Q: The target is the bacterial mitomycin resistance protein: MPPPRPESSRSPLLKLQVLPNVGASVAGDLVRLGILSPAQLKGRDPYRMYDQLCRKDGVRHDPCLIDVFISITEIARGKRAQPWWHFTARRKAALKKRGSASMR

The starting minibinder is: EDAFREFVEYMEKNKDGHQRDFFLGFISQFPELKEVVEELKKKERVELEDFKELFKLYPEEMEKAFKEFRKMMKEARQ

Co-folded model of the target and the binder:
């Protein structure tokens, strides 16, 4: 059987890069998460996306990647596009809460 | 003079390619750089060498932007 179809992979990469804050590296992340178009971000949880990506890649990615994921999932929900670094404070608060909420 | 070399060293220390995406988003906020950044983003993959011309053509702007970017990233990671 032939190898995977590179044309399909490249096509989603180009489509995803129309999103603000998304370049080639982030687009590749989204493809590995099974997200092949901007519409498929609707309903996705940016914190779960980050955790799944880190698990898949076997590394802890830069936490600023969460800020990018927040920005693009908000766009998918119909929100105004914002620079990724505007979400840093929200991300830090959410991670602290999620860590605390998991403890008993 | 050697701001680009510092930039490359910084980006290579942060081994995943996400730093280029973060930086491109960051510098697009500066009016002097916005149009050239938009042209650069039309490439399927922006490489570190692509920034060399920006540092040559806009040395003060890029040096300021890179300094502010490093400060912001340090705070964002803390």
């Amino acid at each position: 059987m032939p190898p995977p179809r590179p044309e399909s992979s490249r096509s989603p990469l180009l489509k995803l890069q129309v999103l603000p804050n998304v370049g080639a590296s982030v687009a590749g992340d989204l493809v590995r998460l099974g997200i092949l178009s901007p519409a498929q971000l609707k309903g996705r949880d940016p914190y779960r996306m980050y955790d799944q990506l880190c698990r898949k890649d076997g590394v802890r990615h830069d936490p600023c990647l969460i800020d990018v994921f927040i920005s693009i999932t908000e766009i998918a929900r119909g929100k105004r596009a914002q620079p990724w670094w505007h979400f840093t404070a929200r991300r830090k608060a959410a991670l602290k809460k999620r860590g605390s909420a998991s403890m008993r | 003079e050697d701001a680009f070399r510092e930039f490359v060293e910084y980006m290579e220390k942060n081994k995943d390619g996400h730093q280029r995406d973060f930086f491109l988003g960051f510098i697009s906020q500066f009016p002097e750089l916005k149009e050239v950044v938009e042209e650069l983003k039309k490439k399927e993959r922006v490489e570190l060498e692509d920034f060399k011309e920006l540092f040559k053509l806009y040395p003060e702007e890029m040096e300021k932007a890179f300094k502010e970017f490093r400060k912001m990233m340090k705070e964002a990671r803390q």

A: Everything said here about structures and binding comes from computational prediction, not measurement.

Q: The first step changes the binder by p.Asp21Gly + p.Lys43Phe + p.Ala76Ile. Asp21, in helix 2, hydrogen-bonds to the backbone of target Gly23, Ser25 and Val26. Lys43 grazes target Gln17, and Ala76's backbone bonds to target Arg91. Say whether this raises predicted binding.

A: It doesn't; predicted binding falls sharply, with no reliable placement on the target. Losing Asp21's hydrogen bonds is a plausible cause, though the changes cannot be separated.

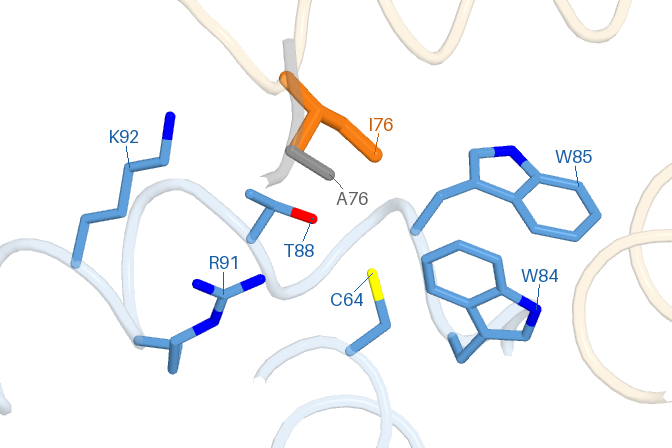
Close-up of p.Ala76Ile near target Trp84, Thr88 and Arg91, with the old side chain gray, the new one orange and target residues blue. Throughout, dashed lines are the polar contacts of just the one model drawn; the description keeps to bonds found in a majority of the models.

Q: Next is p.Phe26Ile + p.Arg77Trp. Phe26 rests against target Trp85, and Arg77, in helix 5, forms a salt bridge with target Asp62. How does modelled binding change?

A: Predicted binding stays about as is, so the parent sequence stands. Ile26 contacts target Trp84 and Trp85, while Trp77 lies along target Arg60 through Pro63. New packing may offset the lost salt bridge.

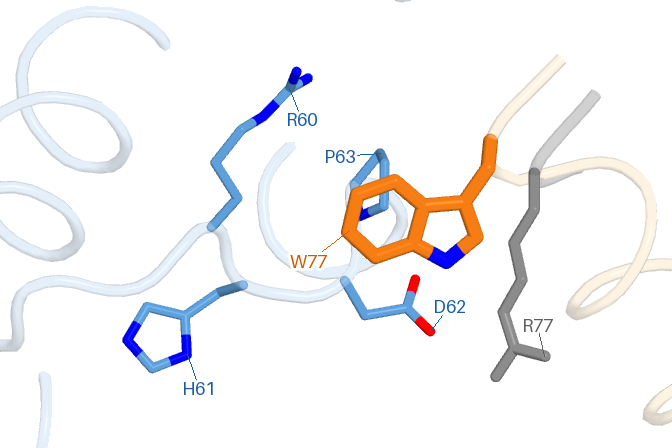
Close-up of p.Arg77Trp with target Arg60, His61, Asp62 and Pro63.

Q: Binder His18 hydrogen-bonds to target Asp29 and nestles among Ser25, Val26, His61 and Leu65. Phe26 meets target Trp85, and Gln78 skims target Lys92. Does p.His18Phe + p.Phe26Gln + p.Gln78His reduce the computed hold?

A: Yes, the predicted hold is greatly reduced, and the binding arrangement becomes uncertain. Phenylalanine cannot supply histidine's hydrogen bond, and glutamine is a more polar partner for tryptophan; either could contribute.

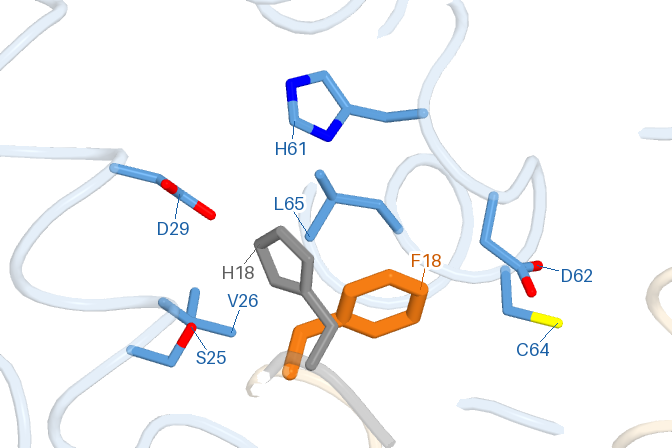
Close-up of p.His18Phe with target Val26, Asp29, His61 and Leu65.

Q: Binder Phe22 sits against target Asp62, Cys64, Leu65, Val68 and Trp84. Met72 touches target Trp84 and Trp85, and Arg77 pairs with target Asp62. Does p.Phe22Pro + p.Met72Phe + p.Arg77Lys sacrifice expected binding strength?

A: Yes, much of the predicted strength goes, and no dependable complex emerges. Proline is the likeliest suspect, since it removes a large nonpolar side chain and can disrupt helix 2.

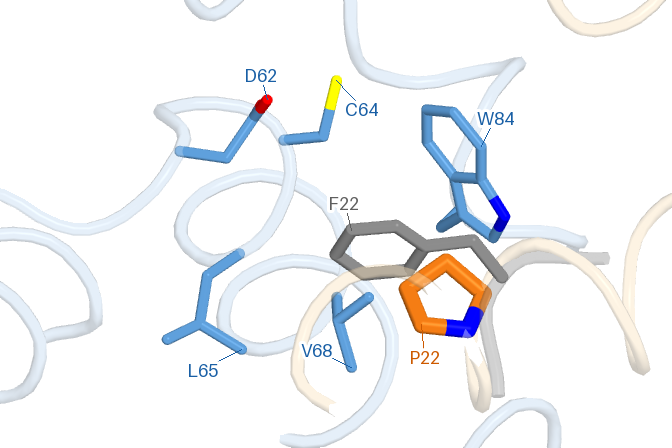
Close-up of p.Phe22Pro with target Cys64, Leu65, Val68 and Trp84.

Q: Is p.Asp21Leu + p.Arg45Met + p.Met72Arg predicted to bind better or worse than the parent sequence? Asp21 bonds to the target backbone, loop residue Arg45 leans on target Ala24, and Met72 on the two target tryptophans.

A: Far worse, by prediction, with no trustworthy contacts to inspect. Leucine's side chain cannot accept hydrogen bonds, and Arg72 brings charge to a nonpolar contact, so both are suspects.

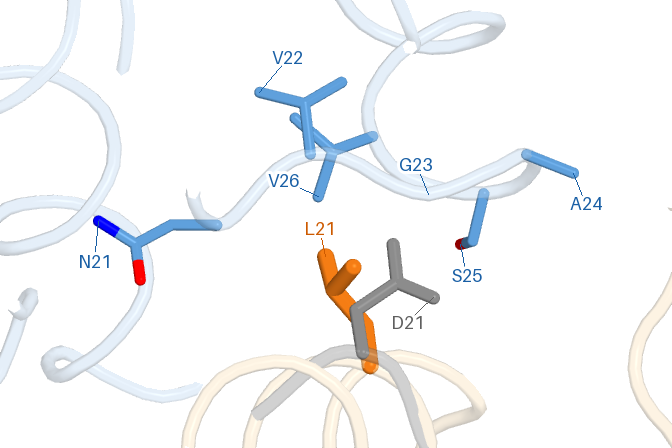
Close-up of p.Asp21Leu with target Gly23, Ser25 and Val26.

Q: Take p.Asp21Trp + p.Ala76Met + p.Gln78Met, at the binder positions meeting the target's Gly23 to Val26 backbone, Arg91 and, faintly, Lys92. Does this raise predicted binding?

A: No, modelled binding drops steeply, and the binder's position is unresolved. Again position 21 loses its hydrogen-bond acceptors while position 76 grows, and either may matter.

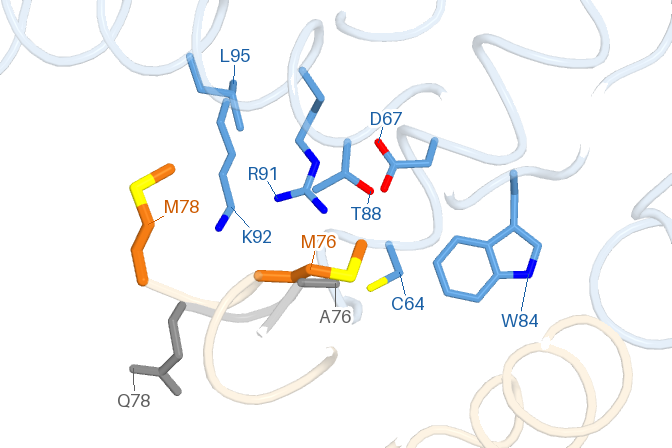
Close-up of p.Ala76Met + p.Gln78Met with target Trp84, Thr88, Arg91 and Lys92.

Q: In the binder's loops, Asp16 brushes target His61, while Glu44 touches target Leu14 and bonds through its backbone to target Gln17. What does p.Asp16Ser + p.Glu44Val do?

A: It leaves predicted binding essentially unchanged. Ser16 has no lasting contact. Val44 loses target Leu14 but keeps the backbone bond, which probably depends little on the side chain.

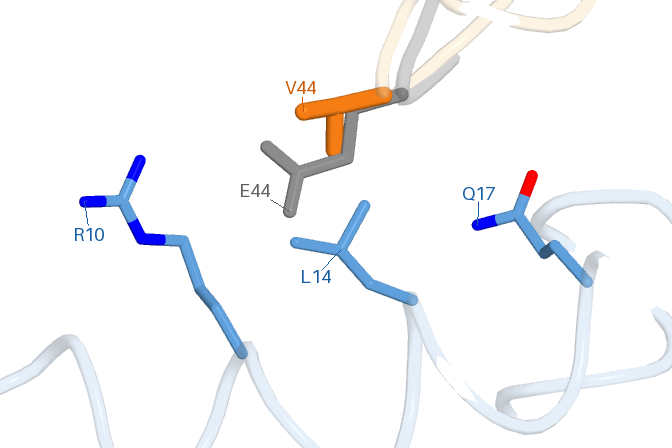
Close-up of p.Glu44Val with target Arg10, Leu14 and Gln17.

Q: Phe22 fills the patch around target Leu65, and Glu75's backbone bonds to target Lys92. Does p.Phe22Met + p.Glu75Asp loosen the modelled hold?

A: No, the computed hold is about the same, and the parent sequence stays. Met22 keeps target Cys64, Leu65, Val68 and Trp84, though not Asp62 or the backbone bond to Trp84. Asp75 retains its backbone bond. Nonpolar bulk at 22 seems to serve without a ring.

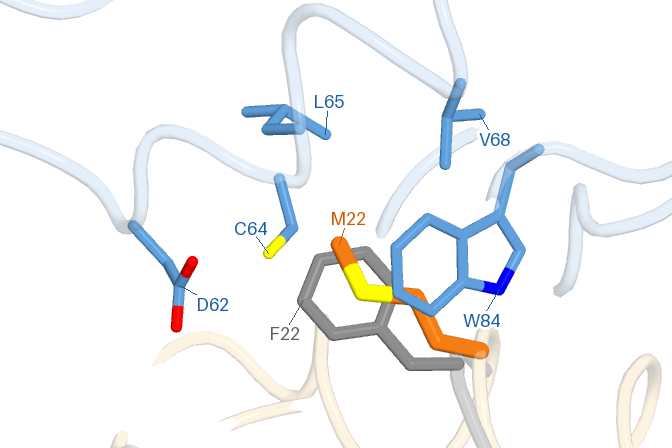
Close-up of p.Phe22Met with target Cys64, Leu65, Val68 and Trp84.

Q: Does p.Asp21Glu + p.Arg77Lys cost computed strength? The old residues bond to the target backbone near Ser25 and to target Asp62, respectively.

A: No, predicted strength is preserved, without a gain. Glu21 bonds to the target backbone from Gly23 through Val26, and Lys77 keeps the salt bridge. Both retain their charge, which probably explains the tolerance.

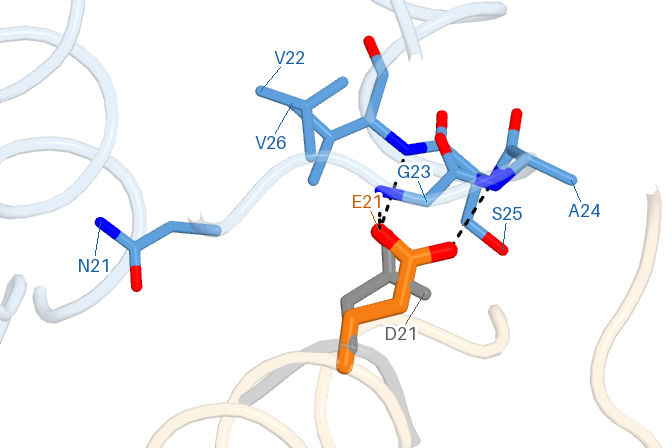
Close-up of p.Asp21Glu with target Gly23, Ala24, Ser25 and Val26.

Q: Asp16 grazes target His61, loop residue Phe30 has no regular partner, and Arg77 pairs with target Asp62. Is p.Asp16Asn + p.Phe30Asn + p.Arg77Ser expected to bind better or worse?

A: Better in the predictions, and it becomes the parent sequence. Asn16's backbone bonds to target Ser25, Ser77 hydrogen-bonds to target Asp62, and Asn30 stays clear. Binder His18 loses its contact with target Ser25. The salt bridge appears dispensable, but no single change can take the credit.

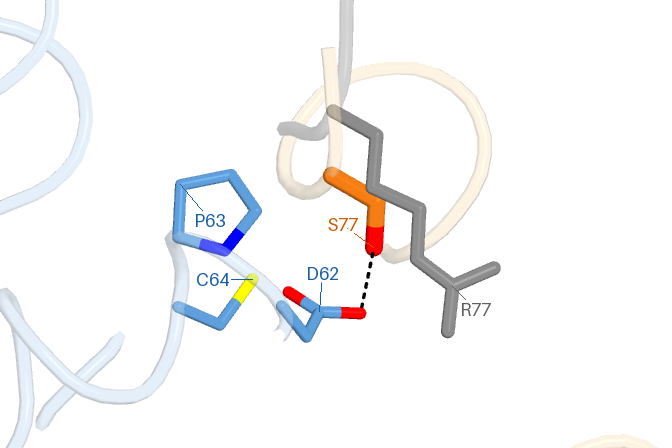
Close-up of p.Arg77Ser with target Asp62, Pro63 and Cys64.

Q: Phe26 lies against target Trp85, and Phe69, in helix 5, just reaches target Trp84. Say whether p.Phe26Met + p.Phe69Tyr raises modelled binding.

A: It doesn't; predicted binding is flat. Both contacts persist, and binder Asn16 gains a bond to target His61. Like isoleucine, methionine seems nonpolar enough for position 26.

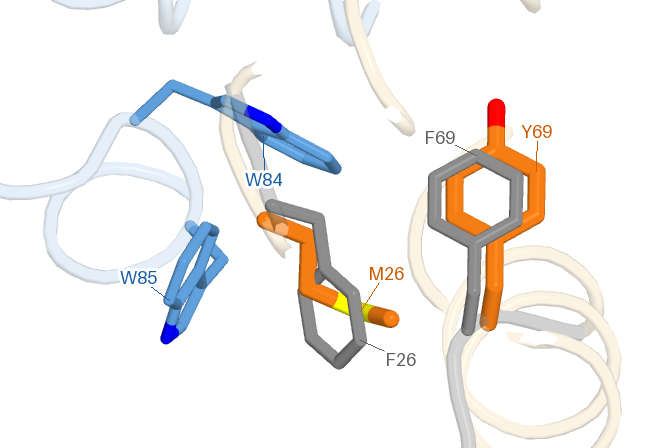
Close-up of p.Phe26Met + p.Phe69Tyr with target Trp84 and Trp85.

Q: Arg20 skims target Ala24 and Ser25, and Asp21 now bonds to the backbone of target Ser25 and Val26. How does p.Arg20Thr + p.Asp21Gln affect computed binding?

A: It erodes predicted binding. Thr20 loses touch, while Gln21 bonds to the backbone of target Gly23 and Val26. Since glutamate is tolerated, the missing negative charge may matter: carboxylates suit the backbone NH groups at a helix's start. Thr20 could also contribute.

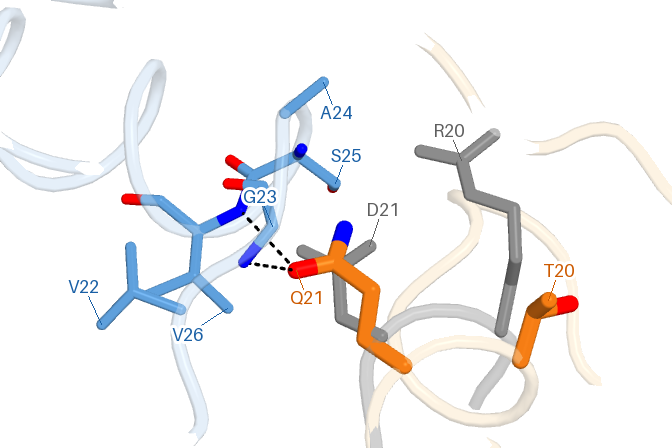
Close-up of p.Arg20Thr + p.Asp21Gln with target Gly23, Ala24, Ser25 and Val26.

Q: Asp2 has no stable target contact, and Met72 touches target Trp84 and Trp85. Does p.Asp2Thr + p.Met72Leu weaken the predicted hold?

A: No, the modelled hold becomes firmer, and both changes enter the parent sequence. Thr2 stays clear and Leu72 meets the same tryptophans, so the contacts don't explain the gain. Leucine, less flexible than methionine, may fit more steadily.

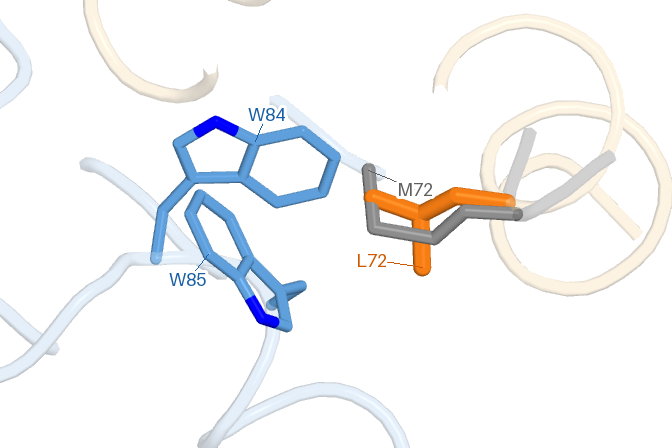
Close-up of p.Met72Leu with target Trp84 and Trp85.

Q: Arg5, in helix 1, lacks a target partner, Gly25 brushes target Asn21 and Trp85, and Glu75's backbone bonds to target Lys92. Does p.Arg5Glu + p.Gly25Ala + p.Glu75Asp sacrifice modelled strength?

A: No, predicted strength improves, and all three are carried forward. Asp75 adds a salt bridge to target Lys92, Ala25 also grazes target Trp84, and binder Ala76 now rests on that tryptophan. Glu5 stays clear. Alanine may steady helix 2. The bridge may help too, though Asp75 brings neither bridge nor gain when paired with Met22.

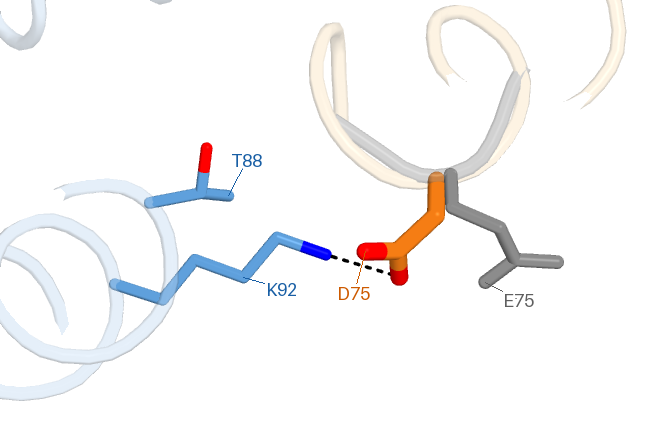
Close-up of p.Glu75Asp with target Thr88 and Lys92.

Q: Binder Phe4, Glu12 and Ser28 make no sustained target contact. Is p.Phe4Trp + p.Glu12Lys + p.Ser28Ala predicted to bind better or worse?

A: Neither; the prediction is about the same, and the parent sequence stands. The replacements also stay off the target, which probably explains it.

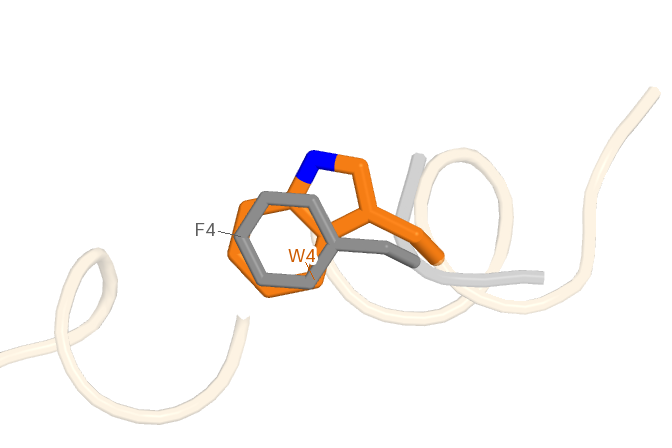
Close-up of p.Phe4Trp, with no target residue near enough to draw.

Q: Ala25 lightly touches target Asn21 and both tryptophans. Ala76 rests on target Trp84 and, like Gln78, bonds through its backbone to target Arg91. Does p.Ala25Ile + p.Ala76Ile + p.Gln78Ile raise expected binding?

A: No, it lowers predicted binding. Ile25 presses on target Asn21, Ile76 meets target Cys64, Trp84, Trp85 and Thr88, and both Arg91 bonds survive. However, binder Phe22 loses target Leu65 and its bond to Trp84, and binder Gln29 loses target Pro83. The added bulk may nudge helix 2 out of place.

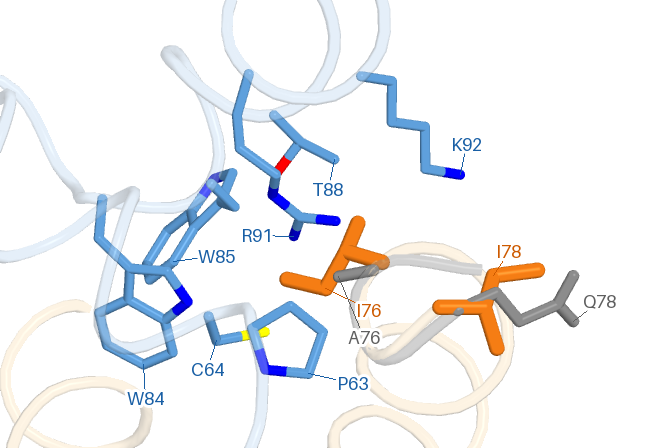
Close-up of p.Ala76Ile + p.Gln78Ile with target Cys64, Trp84, Trp85, Thr88 and Arg91.

Q: Arg20 now hydrogen-bonds to target Ser25, while Tyr10 and Leu57 have no steady target partner. What does p.Tyr10Met + p.Arg20Gln + p.Leu57Lys do?

A: It leaves expected binding about as is, so the parent sequence remains. None of the new residues keeps a target contact, suggesting Arg20's bond contributes little.

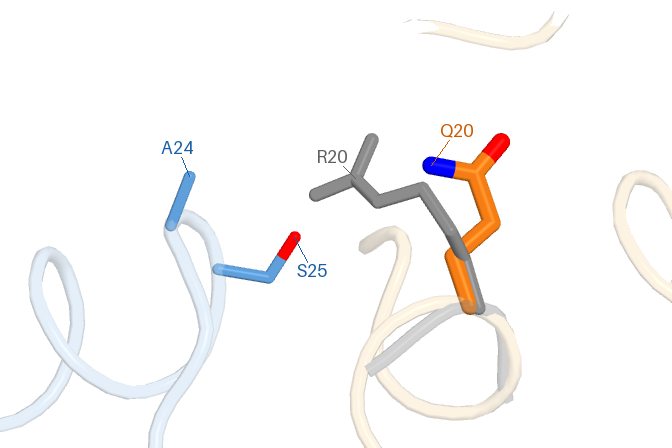
Close-up of p.Arg20Gln with target Ala24 and Ser25.

Q: Which design is best overall?

A: The one carrying p.Asp2Thr + p.Arg5Glu + p.Asp16Asn + p.Gly25Ala + p.Phe30Asn + p.Met72Leu + p.Glu75Asp + p.Arg77Ser. It is predicted to bind far better than the start, with a confidently modelled interface.

Its sequence is: ETAFEEFVEYMEKNKNGHQRDFFLAFISQNPELKEVVEELKKKERVELEDFKELFKLYPEEMEKAFKEFRKLMKDASQ

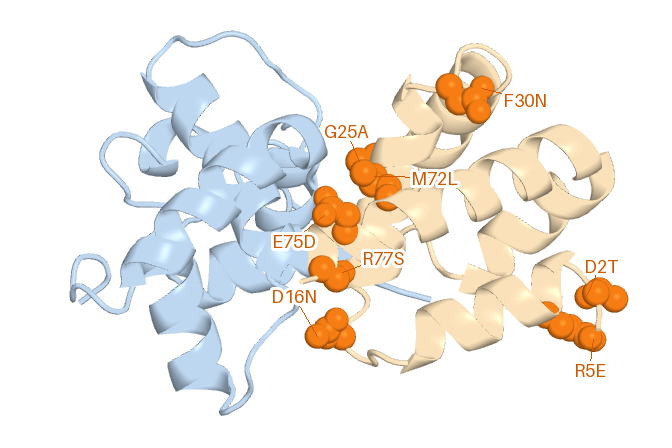
The whole final complex, with the target pale blue, the binder pale orange and side chains that differ from the start as orange spheres.

Q: What does this target want from a binder?

A: The predictions favor an interface carried by binder helices 2 and 5. Position 21 suits a carboxylate, Asp or Glu, facing the target backbone from Gly23 to Val26, while His18 bonds to target Asp29. Position 22 suits Phe or Met against target Cys64, Leu65, Val68 and Trp84. Nonpolar side chains at 26, 72 and 73 cover target Trp84 and Trp85, with leucine at 72 in the best design. At the edge, that design places Asn16 by target Ser25 and His61, Asp75 by target Lys92, and Ser77 by target Asp62, where a positive charge seems unnecessary.

The predictions disfavor designs with an uncharged residue at 21, phenylalanine at 18, proline at 22, glutamine at 26, phenylalanine or arginine at 72, or more bulk than alanine at 25 or 76. Each appears only alongside other changes, so these cautions remain inferences.